# Fitting a nanobody to a colicin immunity protein

The nanobody covers a patch of helices and loops on a colicin immunity protein from Pinibacter, a surface rich in acidic and aromatic side chains.

Target sequence: MLEYFGLIEKRMIINKLKKLLNNALISSREERILIIKEFQHAVWEDDSIEDENINDILTDAAYIFDFYEPNEEWRKEDPSYYGDERLIKEITQALQKLE

Starting nanobody: QVQLVESGGGLVQAGGSLRLSCAASGRTLSDMSVGWFRQAQGKEREFVATIIWRSGTTYYTNSVKGRFTISRDDATNTVYLQMNSLKPEDTAIYYCAAIYIASRSFVYQPEFYDYWGQGTQVTVSS

Folding the sequences together gives this model.
Amino acid sequence: MLEYFGLIEKRMIINKLKKLLNNALISSREERILIIKEFQHAVWEDDSIEDENINDILTDAAYIFDFYEPNEEWRKEDPSYYGDERLIKEITQALQKLE
Amino acid sequence: QVQLVESGGGLVQAGGSLRLSCAASGRTLSDMSVGWFRQAQGKEREFVATIIWRSGTTYYTNSVKGRFTISRDDATNTVYLQMNSLKPEDTAIYYCAAIYIASRSFVYQPEFYDYWGQGTQVTVSS
């Protein structure tokens, strides 16, 4: 049944994205950066998630990750950007919302 | 998938102006940063300018500040690079590139960009 296969594909994508976020929490800063880039790329490229609540959680996370700036001097130039401590907090909050 | 097509390159005398265009197709650029890089013969590709689509924030390499202006047109999904007061050292192939990251630390680095145009030649004669 096509609808059943669509549900399996949808859950696999969501599980992949949750796994990326979990891996980012336990990774080094440089690995975390690459994982967050992969997460954002997948969220913005994937049109298959139809659940509005799940999609909003994922896209909100992808949006807020744009404001991660590891360079402290550049954060001083634009205080809307944040560092490592808040990045970890935002990843954790996104995972809690996806439970 | 995003396809990027540059145009507007050519031959110009020092002190002159050119406007480069980067037209995007496949997806809108609303969630991306779009940048211009350049590569002179025998040299590595270097950052020129970027615009973060969502915020309109722009960044420039020091050697082009005050001379080059990056801008966007949401209606045509196009990014422009207005190049004024051109110098022979601006001679290069100019590439348009796009990435989903908005932070300054990442937009300067060509290795983070996922999509690239084919390039357009700019030649500035003395």
């Amino acid at each position: 049944m096509l609808e059943y296969f669509g549900l399996i594909e949808k859950r696999m994508i969501i599980n992949k994205l949750k796994k990326l976020l979990n891996n980012a929490l336990i990774s080094s800063r440089e690995e975390r950066i690459l994982i967050i880039k992969e997460f954002q790329h997948a969220v913005w490229e994937d049109d298959s998630i139809e659940d509005e609540n799940i999609n909003d959680i994922l896209t909100d996370a992808a949006y807020i990750f744009d404001f991660y700036e590891p360079n402290e001097e550049w954060r001083k130039e634009d205080p809307s950007y944040y560092g490592d401590e808040r990045l970890i907090k935002e990843i954790t909050q996104a995972l809690q919302k996806l439970e | 998938q995003v396809q990027l097509v540059e145009s507007g390159g050519g031959l110009v005398q020092a002190g002159g102006s050119l406007r480069l265009s980067c037209a995007a197709s496949g997806r809108t650029l609303s969630d991306m940063s779009v940048g211009w890089f350049r590569q002179a013969q025998g040299k590595e590709r270097e950052f020129v300018a970027t615009i973060i689509w969502r915020s309109g924030t722009t960044y420039y390499t020091n050697s082009v500040k005050g001379r080059f202006t990056i801008s966007r047109d949401d209606a045509t999904n196009t990014v422009y690079l207005q190049m004024n007061s051109l110098k022979p050292e601006d001679t290069a192939i100019y590439y348009c590139a796009a990435i989903y990251i908005a932070s300054r630390s990442f937009v300067y680095q060509p290795e983070f960009y996922d999509y690239w145009g084919q390039g357009t030649q700019v030649t500035v004669s003395s």

All structures here are computer models, and all effects on binding are predicted from them rather than measured. Numbering is sequential along each chain, not by an antibody scheme. Each variant alters the running best, initially the starting nanobody.

## Ser105 to Lys

Problem: The binder's Ser105, in CDR3, hydrogen-bonds to target Glu69 and rests against target Pro70 and Trp74. Changing it to Lys would impair recognition. True?

Solution: True, predicted recognition suffers badly. The variant has no reliable pose, perhaps because lysine is too long for the niche that serine fills.

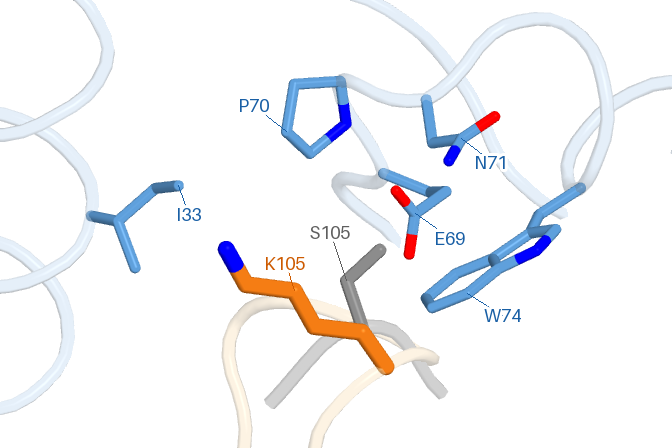
Ser105 to Lys, with the old side chain gray, the new one orange, and target residues including Glu69, Pro70 and Trp74 blue. Throughout, dashed lines are the polar contacts of just the one model drawn; a bond that most other predictions lack is treated as absent in the text.

## Arg27 to Asp

Problem: In CDR1, Arg27 hydrogen-bonds to the backbone of target Trp44. Is Asp worth trying?

Solution: Probably not; binding is predicted to fall. The pose is uncertain, but a short, negative side chain plausibly loses that bond and repels target Glu45 and Asp47.

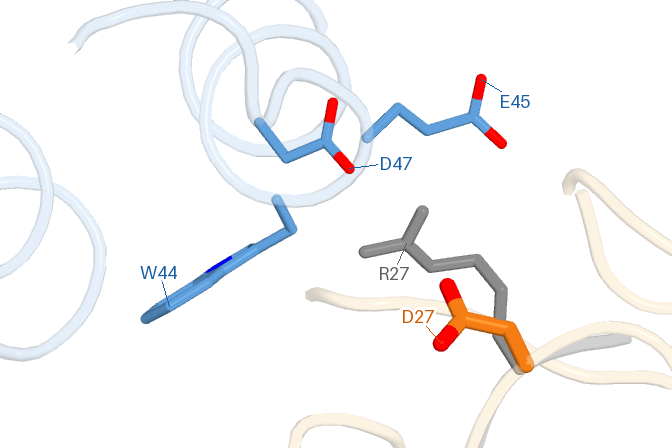
Arg27 to Asp, with target Trp44, Glu45 and Asp47.

## Ala102 to His

Problem: Ala102 in CDR3 lies against target Asp66. With His there, does the binder hold on more or less avidly?

Solution: Apparently neither; modelled binding is about level. Histidine keeps the contact, and binder Arg27 gains a salt bridge to target Glu45, without net benefit. Alanine stays.

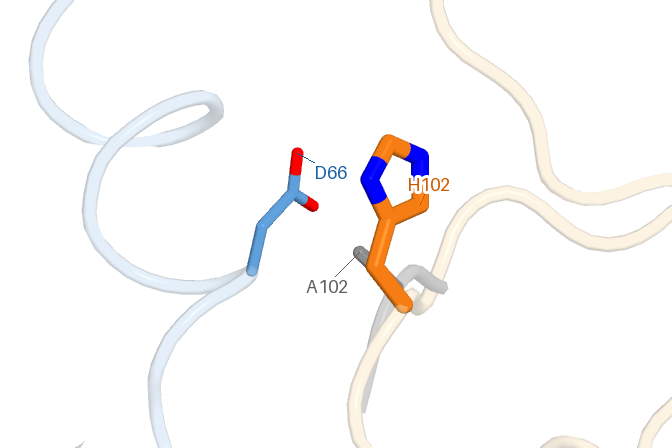
Ala102 to His, beside target Asp66.

## Arg104 to Asp

Problem: Arg104 in CDR3 leans on target Trp74, forms a salt bridge with target Glu77 and bonds through its backbone to target Glu69. Could Asp boost binding?

Solution: No, predicted binding drops sharply, and no dependable pose emerges. Reversing the charge probably turns attraction to Glu77 into repulsion.

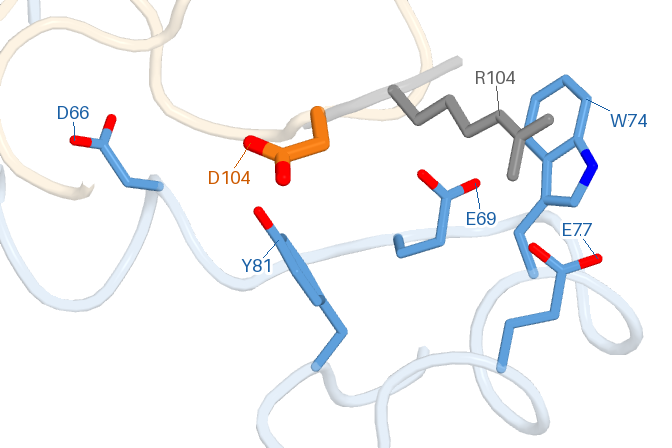
Arg104 to Asp, laid onto the earlier design's pose, with target Glu69, Trp74 and Glu77.

## Arg54 to Asn

Problem: Arg54 in CDR2 touches target Tyr63 and pairs with target Asp66. Would an Asn variant beat the running best?

Solution: Probably not; they are predicted to be even. Asparagine touches target Phe67 instead, and other contacts shift, suggesting that this salt bridge is dispensable. Arginine stays.

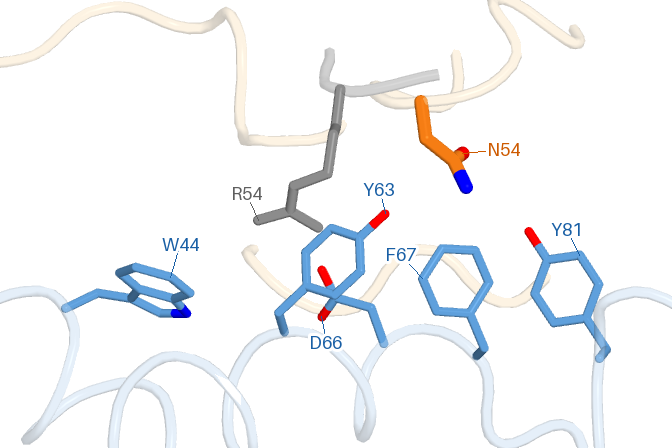
Arg54 to Asn, with target Tyr63, Asp66 and Phe67.

## Arg104 to Thr

Problem: Binder Arg104 reaches along target Trp74 to Glu77. Is Thr a good or bad idea?

Solution: A bad idea; computed binding falls steeply. The pose is unresolved, but since threonine is neutral, repulsion alone seems unable to explain this position's sensitivity.

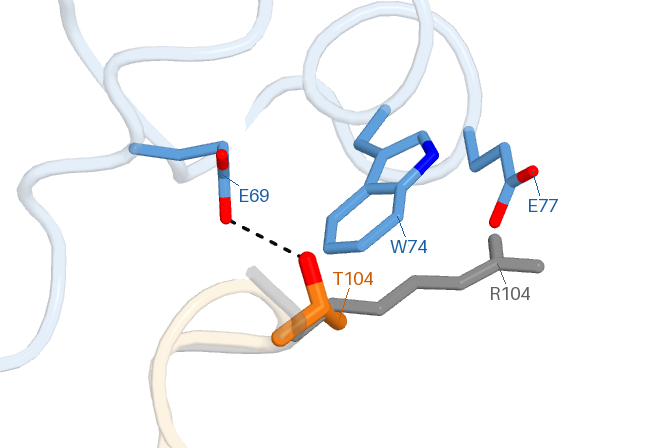
Arg104 to Thr, with target Glu69, Trp74 and Glu77.

## Arg104 to Phe

Problem: Changing binder Arg104 to Phe, beside target Trp74 and Glu77, would impair recognition. True?

Solution: True, and the predicted loss is large, with no trustworthy pose. Acidic, polar and aromatic replacements all fail, so the site probably needs arginine's combination of reach and positive charge.

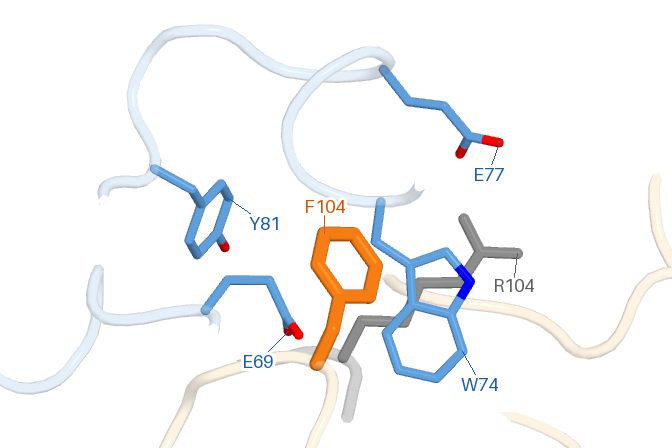
Arg104 to Phe, with target Trp74, Glu77 and Tyr81.

## Phe112 to Val

Problem: Phe112 in CDR3 presses against target Lys37. Is Val worthwhile?

Solution: Probably not; much weaker binding is predicted. The variant cannot be placed reliably. Valine may be too short to cover the hydrocarbon stem of the lysine.

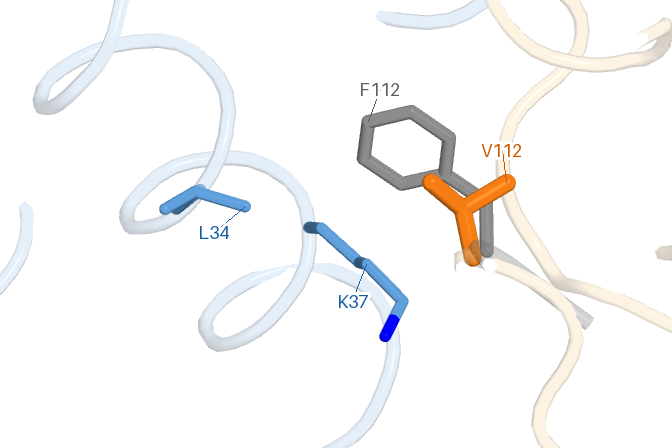
Phe112 to Val, with target Leu34 and Lys37.

## Phe112 to Asp

Problem: If Asp replaces binder Phe112 against target Lys37, is binding tighter or looser?

Solution: Looser, the prediction says. Aspartate touches Lys37 and forms a salt bridge with it, but binder Asp114 loses its own bridge to that lysine. The binder seems to give up a ring merely to exchange charge partners.

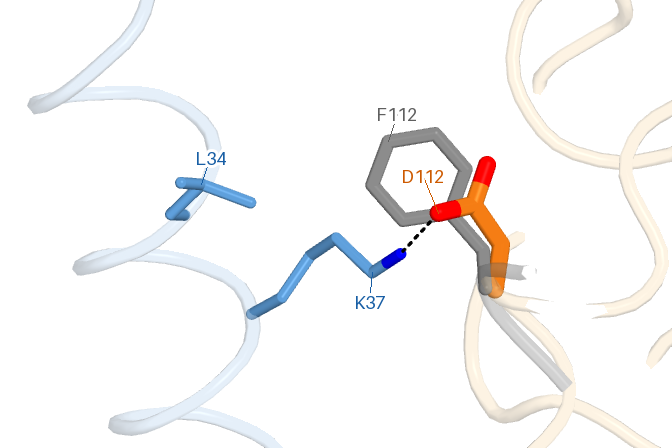
Phe112 to Asp, with target Leu34 and Lys37.

## Ala102 to Tyr

Problem: Binder Ala102 sits against target Asp66. Could Tyr strengthen binding?

Solution: No, it is expected to weaken binding. Without a credible pose the cause is unclear, and bulk is an incomplete explanation because histidine is tolerated.

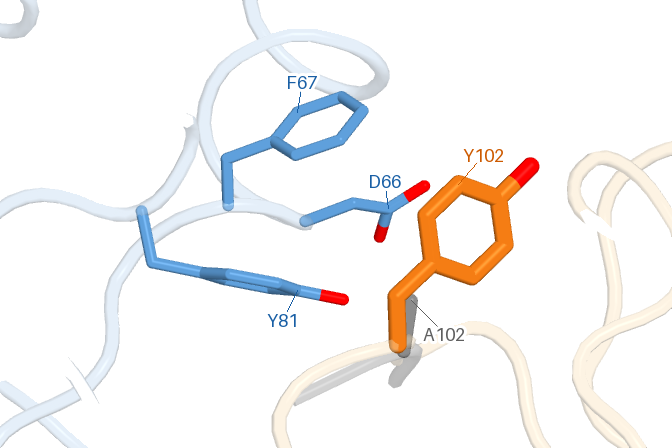
Ala102 to Tyr, with target Asp66, Phe67 and Tyr81.

## Tyr100 to Phe

Problem: Tyr100 in CDR3 nestles among target His41, Trp44 and Glu45, hydrogen-bonding to the last. Would a Phe variant outdo the running best?

Solution: Probably not; the prediction is roughly a tie. Phenylalanine keeps only the Trp44 contact, and binder Arg54 loses its salt bridge. A new backbone hydrogen bond from binder Ala102 to target Tyr81 may compensate. Tyrosine stays.

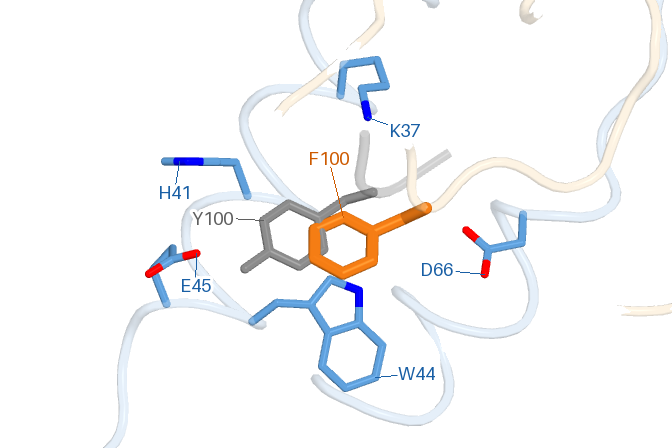
Tyr100 to Phe, with target His41, Trp44 and Glu45.

## Tyr115 to Asn

Problem: Tyr115 in CDR3 hydrogen-bonds to target Glu45. Asn here: good idea or bad?

Solution: Bad; predicted binding drops. Asparagine only grazes Glu45, probably lacking the reach to bond with it. A new contact between binder Tyr100 and target Gln40 does not make up the loss.

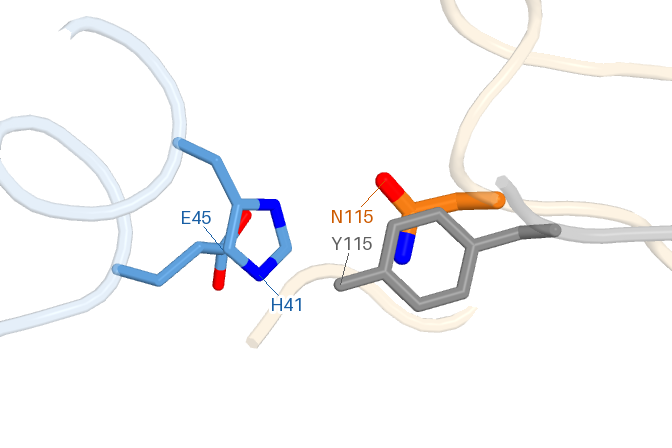
Tyr115 to Asn, with target His41 and Glu45.

## Ser103 to Thr

Problem: Ser103 in CDR3 hydrogen-bonds to the target's Glu69 and Tyr68 backbone, and touches its Tyr81. Thr would impair recognition. True?

Solution: Not true; predicted recognition improves, and this variant becomes the running best. Threonine bonds to the backbones of target Asp66 and Tyr68 and rests against Glu69, while binder Ala102 gains a backbone bond to Asp66. The branched side chain may steady the loop while preserving a hydroxyl.

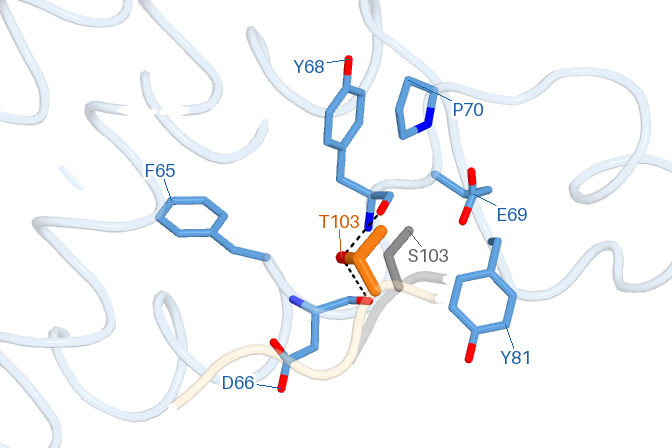
Ser103 to Thr, with target Asp66, Tyr68, Glu69 and Tyr81.

## Ala102 to Ser

Problem: Binder Ala102 now both touches target Asp66 and bonds to it through its own backbone. Is Ser worth a try?

Solution: Probably not; binding is predicted to fall a long way. Serine still touches Asp66 and bonds to that residue's backbone, while binder Phe112 loses contact with target Ile33. These small shifts do not explain so large a loss.

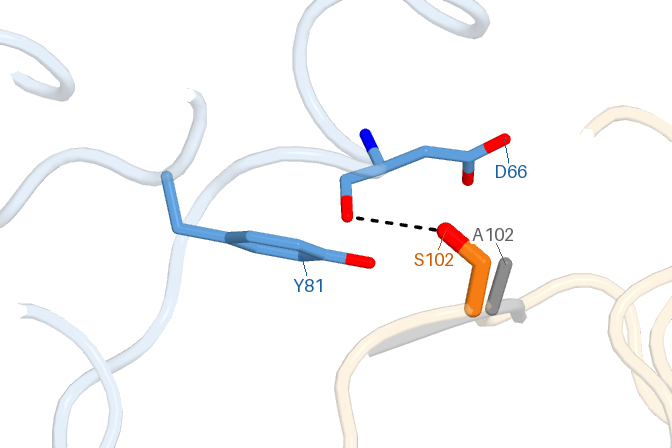
Ala102 to Ser, with target Asp66 and Tyr81.

## Asp31 to Asn

Problem: Asp31 in CDR1 rests on target Trp44. After a change to Asn, does the nanobody bind more or less avidly?

Solution: More avidly, by prediction, and the change is carried forward. The Trp44 contact persists, so contacts alone offer no reason. Shedding a negative charge near an acidic surface may help.

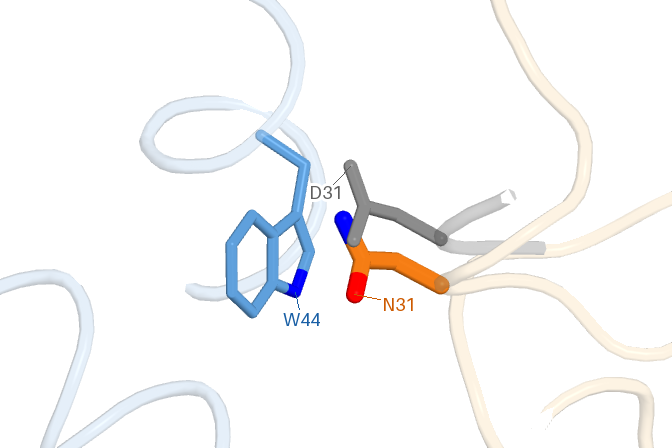
Asp31 to Asn, beside target Trp44.

## Ile101 to Met

Problem: Ile101 in CDR3 contacts target Lys37. Could Met boost binding?

Solution: Yes, computed binding improves, and Met joins the running best. It keeps the Lys37 contact, while binder Thr103 settles against target Tyr68. A flexible, unbranched chain may let the loop seat more comfortably.

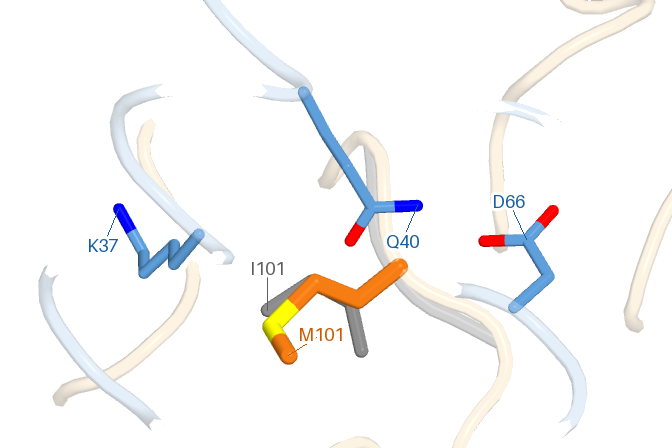
Ile101 to Met, with target Lys37, Gln40 and Asp66.

## Ile99 to Trp

Problem: Ile99 in CDR3 also lies against target Lys37. Would a Trp variant beat the running best?

Solution: Probably not; it is predicted to fall short. Tryptophan touches target Lys37 and His41, but among other shifts, binder Met101 loses Lys37 and binder Phe112 loses target Leu34. The large ring may crowd out its neighbours.

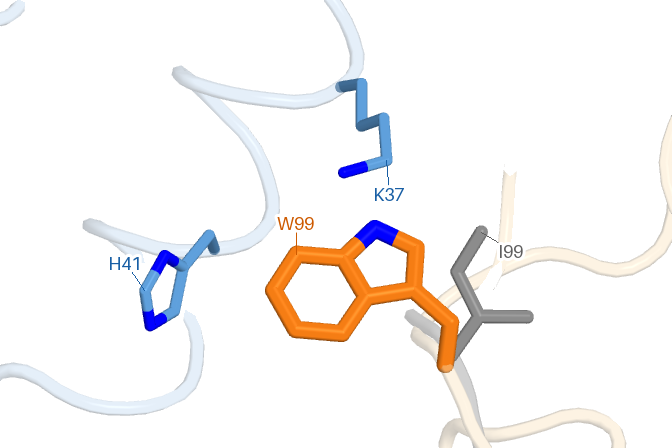
Ile99 to Trp, with target Lys37 and His41.

## Phe106 to Arg

Problem: Phe106 in CDR3 covers target Ile33 and Pro70. Is Arg a good or bad idea?

Solution: A bad one; modelled binding plunges, with no convincing pose. A charged group is probably a poor substitute for a ring on this hydrophobic patch.

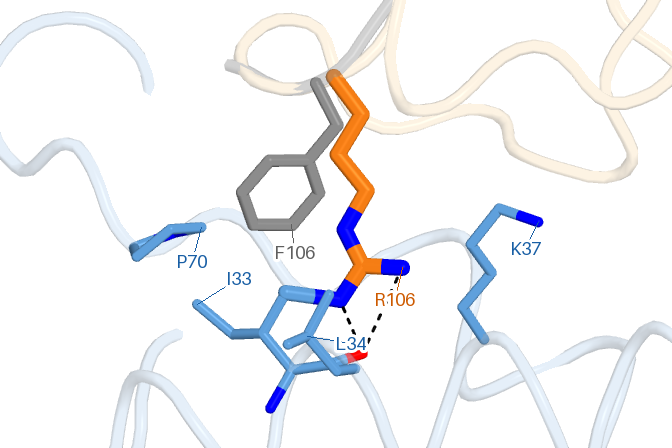
Phe106 to Arg, with target Ile33, Leu34, Lys37 and Pro70.

## What this target wants

The overall best design combines Ser103 to Thr, Asp31 to Asn and Ile101 to Met. It is predicted to bind far better than the starting nanobody, and its interface is modelled with confidence.

Final sequence: QVQLVESGGGLVQAGGSLRLSCAASGRTLSNMSVGWFRQAQGKEREFVATIIWRSGTTYYTNSVKGRFTISRDDATNTVYLQMNSLKPEDTAIYYCAAIYMATRSFVYQPEFYDYWGQGTQVTVSS

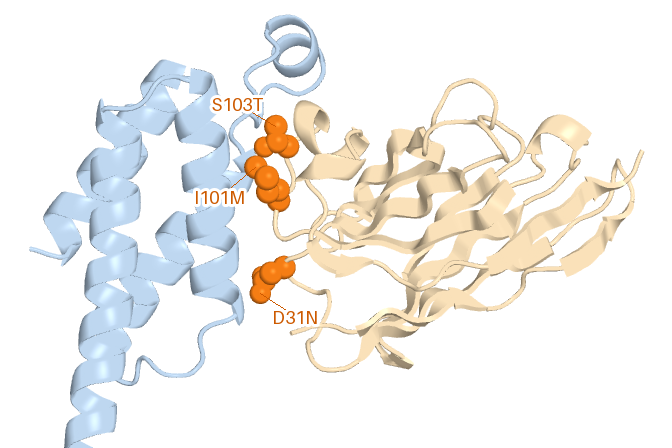
The final complex, with the target pale blue, the binder pale orange and the changed side chains as orange spheres.

The predictions favor an interface carried by CDR3. Along the target's stretch from Asp66 to Glu77, they favor a binder with a branched hydroxyl side chain at Thr103, a long positive one at Arg104 and a small hydrogen-bonding one at Ser105. Binder position 102 does well with Ala and tolerates His in the starting design, but fares poorly with Tyr or Ser.

Around target Ile33, Lys37 and Pro70, they favor the binder's rings at Phe106 and Phe112, with medium-sized nonpolar chains at Ile99 and Met101. Near target Trp44 and Glu45, they prefer the binder's neutral Asn31 and far-reaching Tyr115. Its Arg54 salt bridge and Tyr100 hydroxyl appear to matter less.

The predictions argue against adding negative charge to CDR1, shortening the side chains at binder positions 104, 112 or 115, crowding position 99, and placing long charged side chains at 105 or 106.